Predicted effects of mutations in a nanobody against a Bacteroidales tetratricopeptide repeat protein

The starting design was a 115-residue nanobody that sat across the helices and an adjoining loop of a tetratricopeptide repeat protein from Bacteroidales. All structures and binding outcomes below were predicted in silico, and none was measured.

Target sequence, possibly a single domain: MKNIQQIKDLVSSGSADEVIRATDEWILAGSRDADMAMALYLRGNAFRQKQQWGSAMNCYLQAIEIDPDGPATEAYRNAQDILAYYHKDYYNP

Starting binder: EVQLVESGGGLVQAGESLRLSCAASGSISNAIFLGWYRQPPGKQREGVAAIDRFGMPIYAESVKGRFAISKANAKNTVYLQMNSLRPEDTAVYYCKVVRRKGDYWGQGTQVTVSS

Folding the sequences together gives this model.
Amino acid sequence: MKNIQQIKDLVSSGSADEVIRATDEWILAGSRDADMAMALYLRGNAFRQKQQWGSAMNCYLQAIEIDPDGPATEAYRNAQDILAYYHKDYYNP
Amino acid sequence: EVQLVESGGGLVQAGESLRLSCAASGSISNAIFLGWYRQPPGKQREGVAAIDRFGMPIYAESVKGRFAISKANAKNTVYLQMNSLRPEDTAVYYCKVVRRKGDYWGQGTQVTVSS
Repeated sequence: MKNIQQIKDLVSSGSADEVIRATDEWILAGSRDADMAMALYLRGNAFRQKQQWGSAMNCYLQAIEIDPDGPATEAYRNAQDILAYYHKDYYNP
Repeated sequence: EVQLVESGGGLVQAGESLRLSCAASGSISNAIFLGWYRQPPGKQREGVAAIDRFGMPIYAESVKGRFAISKANAKNTVYLQMNSLRPEDTAVYYCKVVRRKGDYWGQGTQVTVSS
């Protein structure tokens, strides 16, 4: 299982699919700690890079539920703002 | 507290299928993840499959293409369809519900695959 820094390094290499696969292992490990919340945040970023906004926002919500003070809270709000720019209502009304 | 009861285990021959069910005593719609875990004889418990509240499944590499996790929120039930079973799939299978306030485990159901 890759640690959080190794997953961050995968984000820098531009490999969204590798980030998603590495964070699958974190989800299957089933912890509920800050590292799990970070893994879900990075997974959300990978889905966002693939323009899979629904999946990205779902990952951010999961991370917020575990750690509401982590980076996923701002990431979720920013995604909402971007989707509101393209449509006055939610992008998938 | 949520109670979980697994069913559907048994003895089968290699290549056959089984479907496991996990009935929860309360709502599973607010679970962060629902999962299936297994403990092979003499080994540590390992993750098999998980599904999030939005229906996205995740699988261990060893079961990809053979197993399928699903859920029915209205029935408070999570399922594991196990196809093309192998002797190495022999284990006690456990259901797990991950919620914000804690994890809940079933008591397990035995799956034995003979060659």

Residues are numbered sequentially along each chain, without an antibody numbering scheme. In the binder's CDR1, I32 rested on target Q62 and E65, and F33 on target I27, L40 and Q62. In CDR2, D52 hydrogen-bonded to target Q62 and R53 formed a salt bridge with target E65, while F54 lay against target N58, M56 against target F47, and I58 against target D24, I27 and L28. Framework Y37 hydrogen-bonded to the backbone of target L28.

CDR3 met the target's loop. Binder K96 bonded to the backbone of target G30, and target R32 was held by packing from V98, a backbone hydrogen bond from R100 and a salt bridge from D103. All mutations were in the binder, each set made on the best design so far.

(1) For I32→H, R53→K, F54→S and K101→Q, the predicted result was a roughly neutral change. H32 kept its packing and added a hydrogen bond to target E65. K53 did not reproduce the salt bridge, S54 lost target N58, and Q101 lost a marginal contact with target R32. Binder D52, F33 and V98 also lost contacts. The new bond may have offset these losses, but the mutant was not retained.

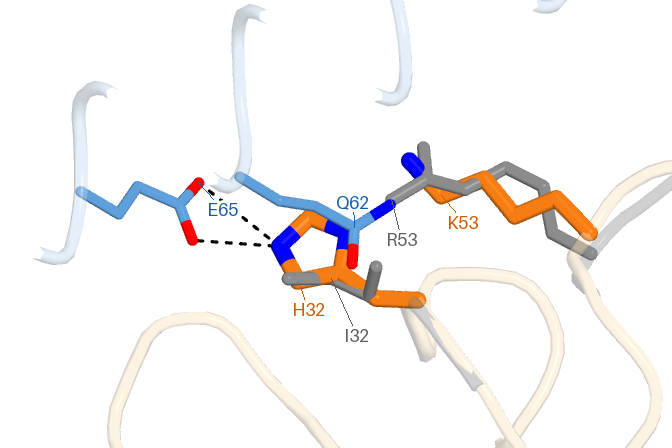
I32→H and R53→K near target Q62 and E65, with the old binder laid onto the new pose (old side chains gray, new orange, target residues blue). Only one of the repeated predictions is pictured each time, with dashes for its possible hydrogen bonds; some don't hold up in repeat predictions, and the text doesn't count them.

(2) Under N30→R, I32→E, F54→Y and D103→Y, the modelled interface became much weaker, and the binder could not be placed reliably. Position 30 had made no stable contact. E32 would have brought a negative charge near target E65, Y54 added a hydroxyl to the ring beside target N58, and Y103 removed the charge paired with target R32. Any of these could have contributed.

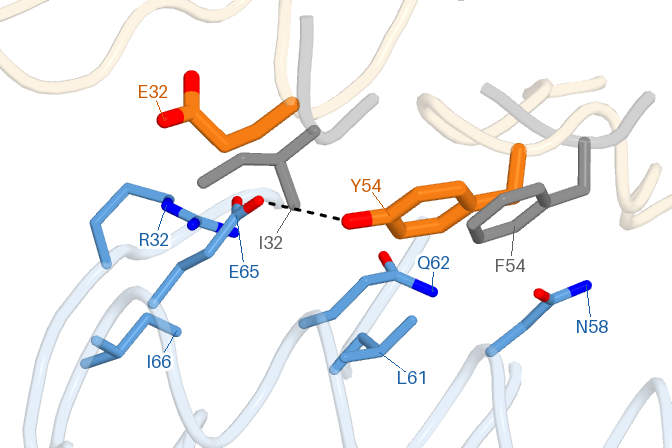
I32→E and F54→Y with target R32, N58, L61, Q62, E65 and I66.

(3) When I58→V was made, binding was predicted to be far better. Valine, one methyl group smaller, still packed against target D24, I27 and L28, and binder F33 now also reached target M36. The shorter side chain probably let the binder settle more closely onto this largely hydrophobic helical patch. This mutant became the best design so far.

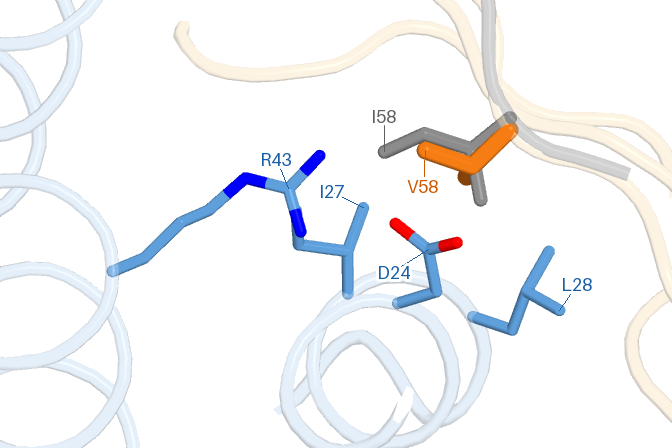
I58→V with target D24, I27, L28 and R43.

(4) Modeling suggested that, upon I32→T, A50→S, F54→Y and D103→Y, the binder lost much of its affinity, and no dependable pose emerged. Binder I32 had covered target Q62, E65 and I66, and A50 had grazed target I27 and L28, so both replacements put hydroxyls near hydrophobic surface. The two tyrosines were shared with mutant 2, which made them suspects, although neither was tested alone.

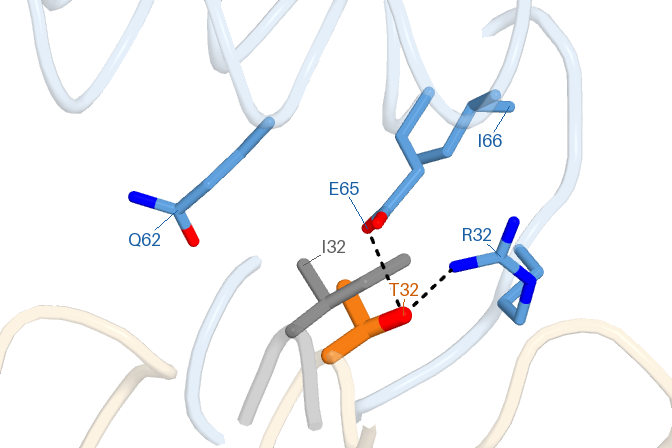
I32→T with target R32, Q62, E65 and I66.

(5) The combination of N30→S, V98→I, R99→K and K101→R improved predicted binding. Binder I98 extended the packing of V98 from target R32 to target G30 as well. Position 30 stayed at the margin of target E65, and positions 99 and 101 at the margin of target R32. Fuller coverage of the loop by isoleucine was a plausible cause, though it was not isolated. All four mutations were carried forward.

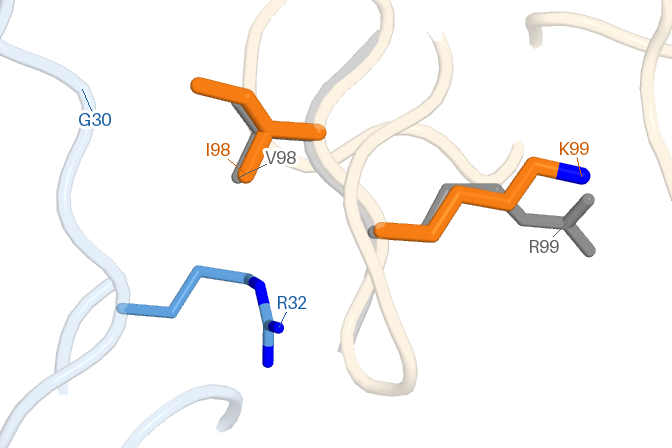
V98→I and R99→K with target G30 and R32.

(6) The P57→T mutant's predicted binding paralleled that of the best design so far. Neither residue held a stable contact, yet the bonding around target Q62 shifted. Binder D52 and F33 let go of it, while R53 and the backbone of I32 formed hydrogen bonds to it. Removing the rigid proline may have let CDR2 exchange one arrangement for an equivalent one. The mutation was not kept at this stage.

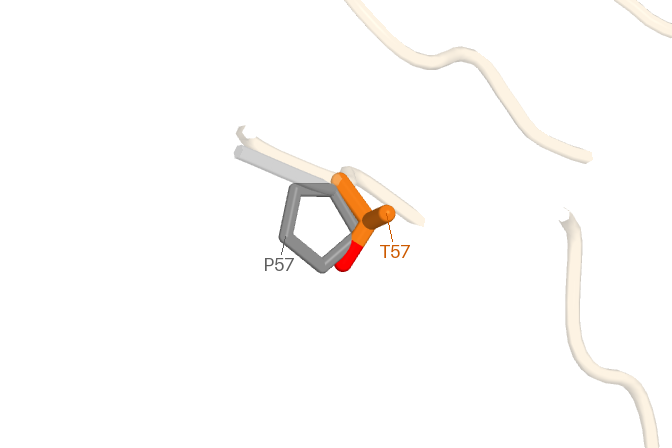
P57→T, with no target residue close enough to be drawn.

(7) For M56→S, K99→L, R101→E and D103→E, the prediction was little net change. S56 gave up the packing on target F47, and E103, although still acidic, lost the salt bridge to target R32. Positions 99 and 101 remained peripheral, and binder R100 left target E65. The lost contacts therefore appeared dispensable in this combination. The mutant was set aside.

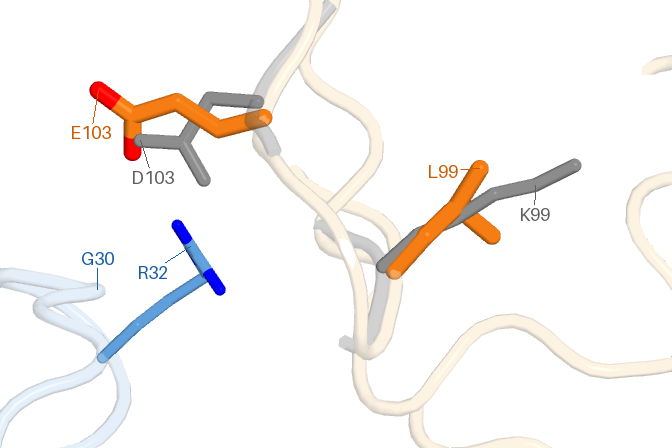
D103→E and K99→L with target G30 and R32.

(8) Under I32→V, R53→Y, R100→L and G102→L, the computed interface became far weaker, with no trustworthy pose. Binder I32, R53 and R100 had all contacted target E65, and R100 had also made a backbone bond to target R32, which G102 only brushed. Removing two positive charges beside an acidic residue may have been costly, as may the loss of glycine's flexibility in CDR3.

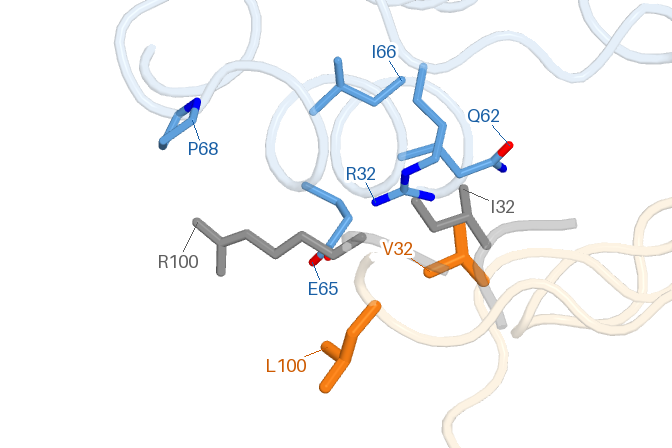
R100→L and I32→V with target R32, Q62, E65, I66 and P68.

(9) When D52→N was made, predicted binding was poorer. The amide is similar in size to the carboxylate but uncharged, and it kept both the hydrogen bond and the packing with target Q62. The backbone of binder I32 even gained a bond to Q62, and binder K64 formed a salt bridge with target D24. The contacts did not explain the decline, and D52 stayed.

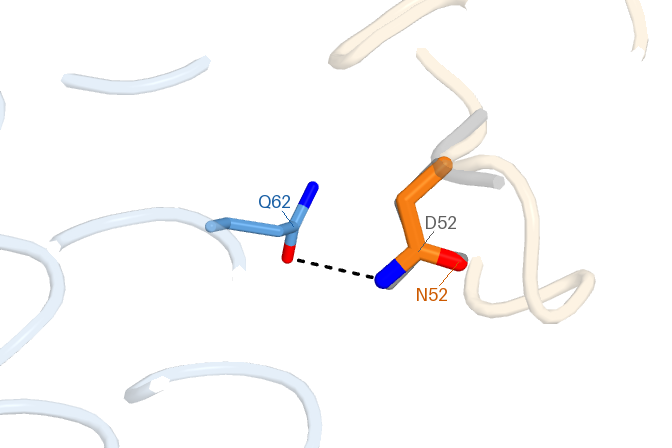
D52→N with target Q62.

(10) Modeling suggested that, upon I32→N, D52→N, R53→N and I98→T, affinity fell sharply. N32 traded packing for a hydrogen bond to target E65, N52 lost the bond to target Q62, N53 lost the salt bridge, and T98 no longer covered target G30. Binder K96, R100 and D103 also lost their bonds to the target loop. These small polar residues apparently loosened the hold on helix and loop together.

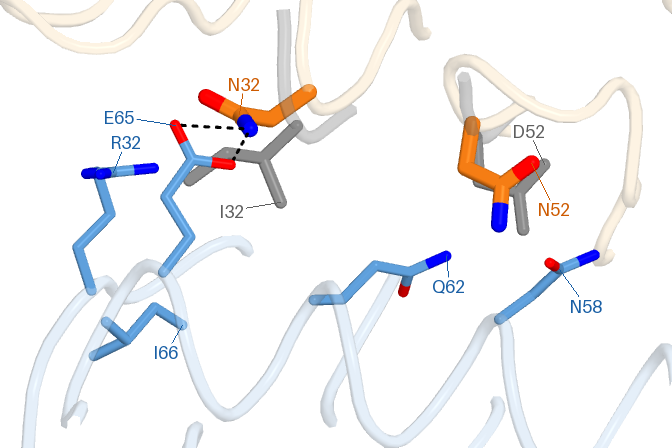
I32→N and D52→N with target R32, N58, Q62, E65 and I66.

(11) Taken together, D52→S, R53→N, F54→V and G102→I greatly worsened predicted binding. S52 kept the hydrogen bond to target Q62 but not the packing, and N53 lost the salt bridge to target E65. V54 still met target N58, I102 stayed peripheral, and binder R101 gained a backbone bond to target R32. Shortening three neighbouring CDR2 side chains probably left the helix less well covered.

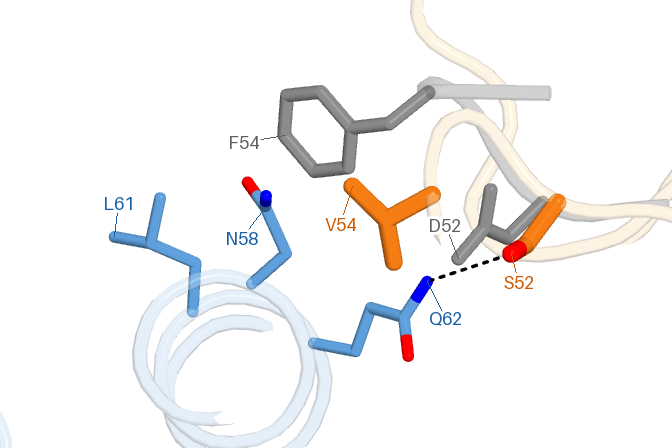
F54→V and D52→S with target N58, L61 and Q62.

(12) The mutant carrying F33→V, R53→K, V58→A and K96→F fell far short of the best design so far in predicted binding, and its placement was uncertain. V33 and A58 removed bulk from residues that had covered target I27, L28, M36 and L40. F96 could not donate the lysine's hydrogen bond to target G30. R53→K, which altered the partner of target E65, had been tolerated in mutant 1 and so seemed a less likely cause.

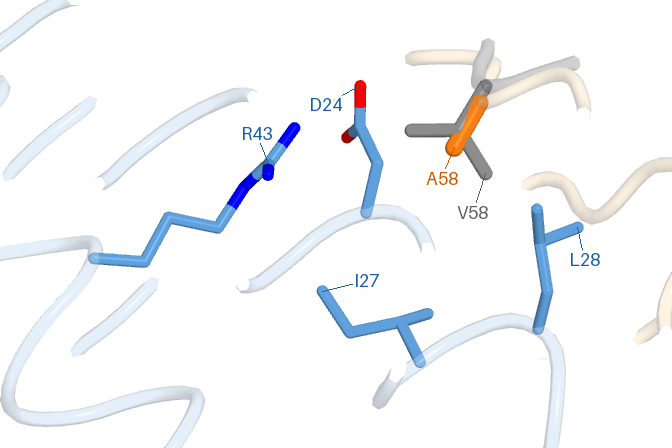
V58→A with target D24, I27, L28 and R43.

(13) For S29→A, G55→D, M56→S and P57→T, the predicted result was an improvement. None of the new residues contacted the target stably, and S56 again gave up target F47. As in mutant 6, target Q62 passed from binder D52 and F33 to R53 and the backbone of I32. Here R53 also bonded to the backbone of target L61. The benefit was probably indirect, through the shape of CDR2, and could not be assigned to one mutation. All four were carried forward.

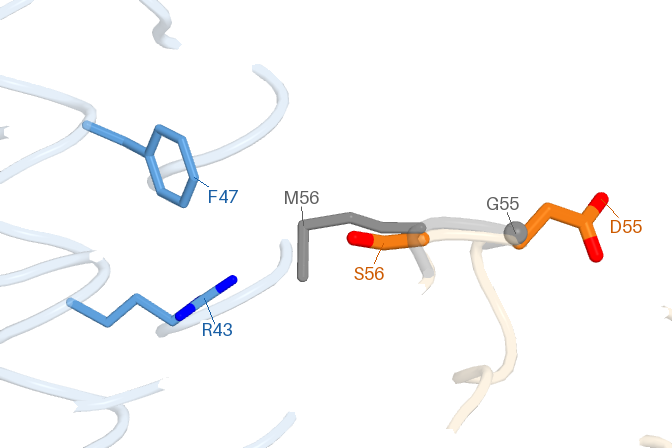
M56→S and G55→D with target R43 and F47.

(14) Under R53→L, F54→Q, I98→Q and D103→I, the modelled interface weakened severely, and no reliable pose was found. Hydrophobic side chains replaced the charged partners of target E65 and R32, and leucine could not make the arginine's bonds to target L61 and Q62. Polar glutamines replaced the packing of F54 on target N58, L61 and Q62 and of I98 on the loop. The chemistry was thus likely mismatched at both sites.

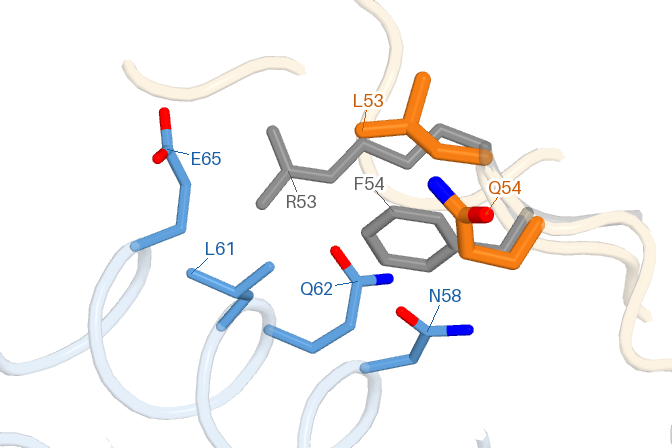
F54→Q and R53→L with target N58, L61, Q62 and E65, the mutant laid onto the earlier design's pose.

(15) When I32→S was made, binding was expected to be poorer. Serine kept the backbone bond to target Q62 and added hydrogen bonds to target R32 and E65, but lost the packing on E65 and I66. Binder F33 shifted from target L40 toward Q62, while R53 and R100 lost their backbone-mediated bonds to target L61 and R32, respectively. The added polar bonds apparently did not replace what the larger side chain had provided.

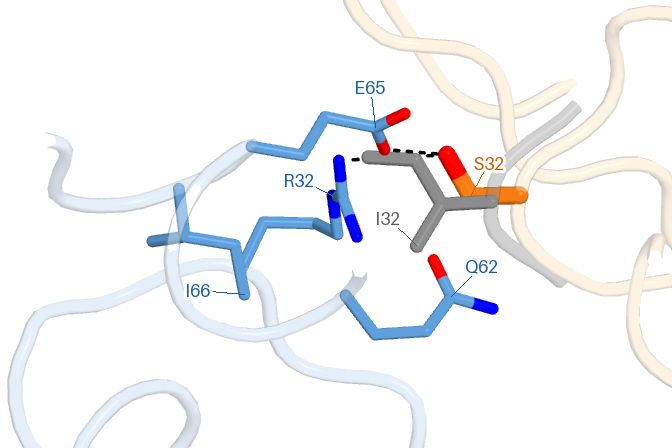
I32→S with target R32, Q62, E65 and I66.

(16) Modeling suggested that, upon F33→V, R53→G, I98→L and D103→L, the binder lost a great deal of affinity. V33 reached only target I27, leaving M36 and L40. G53 lost all the arginine's bonds, L98 left target G30, and L103 lost the salt bridge to target R32. Binder I32 and F54 also lost contacts. New bonds from binder D52 to target Q62 and from K96 to the backbone of target A29 did not appear to compensate.

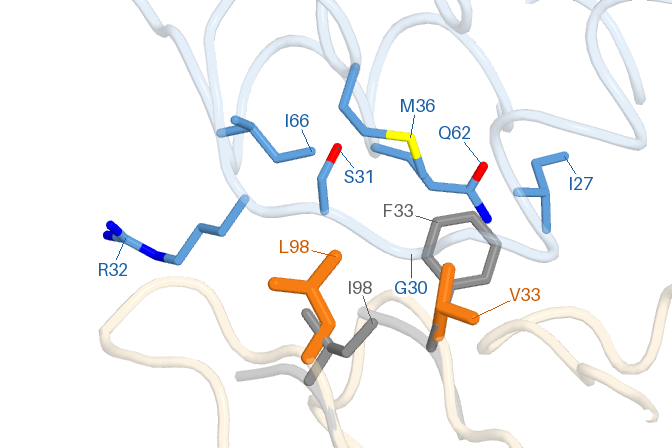
F33→V and I98→L with target I27, G30, S31, R32, M36, Q62 and I66.

(17) The combination of I32→L, D52→Y, F54→W and R100→M worsened predicted binding. L32 kept its contacts and added target R32, while Y52 packed on target I27, C59 and Q62 and hydrogen-bonded to target R43. However, W54 retained only target N58, and M100 lost the backbone bond to target R32. Binder F33 moved from target L40 to I66, and R53 exchanged its bonds to target L61 and Q62 for packing and a backbone bond. The larger rings may have displaced their neighbours.

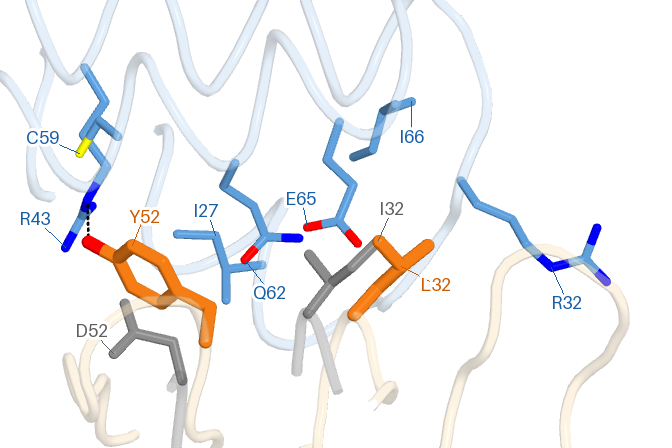
I32→L and D52→Y with target I27, R32, R43, C59, Q62, E65 and I66.

The best design overall was mutant 13, which combined S29→A, N30→S, G55→D, M56→S, P57→T, I58→V, V98→I, R99→K and K101→R. Its interface was modelled with confidence, and its predicted binding was far better than that of the starting design.

Final binder: EVQLVESGGGLVQAGESLRLSCAASGSIASAIFLGWYRQPPGKQREGVAAIDRFDSTVYAESVKGRFAISKANAKNTVYLQMNSLRPEDTAVYYCKVIKRRGDYWGQGTQVTVSS

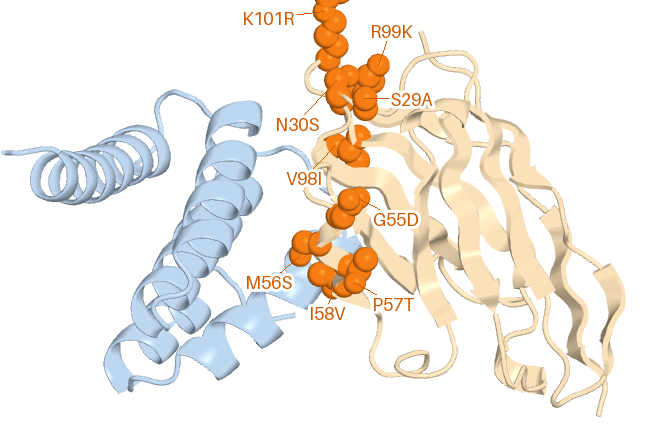
The whole final complex, with the target pale blue, the binder pale orange and the side chains that differ from the start as orange spheres.

The predictions favored a binder that covered three patches. On the hydrophobic surface of target I27, L28, M36 and L40, they favored an aromatic residue at binder position 33 and a compact valine at 58, with Y37 bonded to the target backbone. On the helix from target N58 to I66, they favored a bulky hydrophobic residue at binder 32, phenylalanine at 54, and arginine at 53 to bond with target L61, Q62 and E65. At the loop of target G30 and R32, the favored binder had lysine at 96, isoleucine at 98, backbone bonds from 99 and 100, and aspartate at 103.

Single mutations supported valine over isoleucine at binder 58, isoleucine over serine at 32, and aspartate over asparagine at 52. The other preferences rested on contacts and combined mutations, and either salt bridge could be lost in an otherwise mild mutant. The predictions argued against shrinking F33, placing uncharged residues at 53 or 103, and trading hydrophobic packing for extra hydrogen bonds.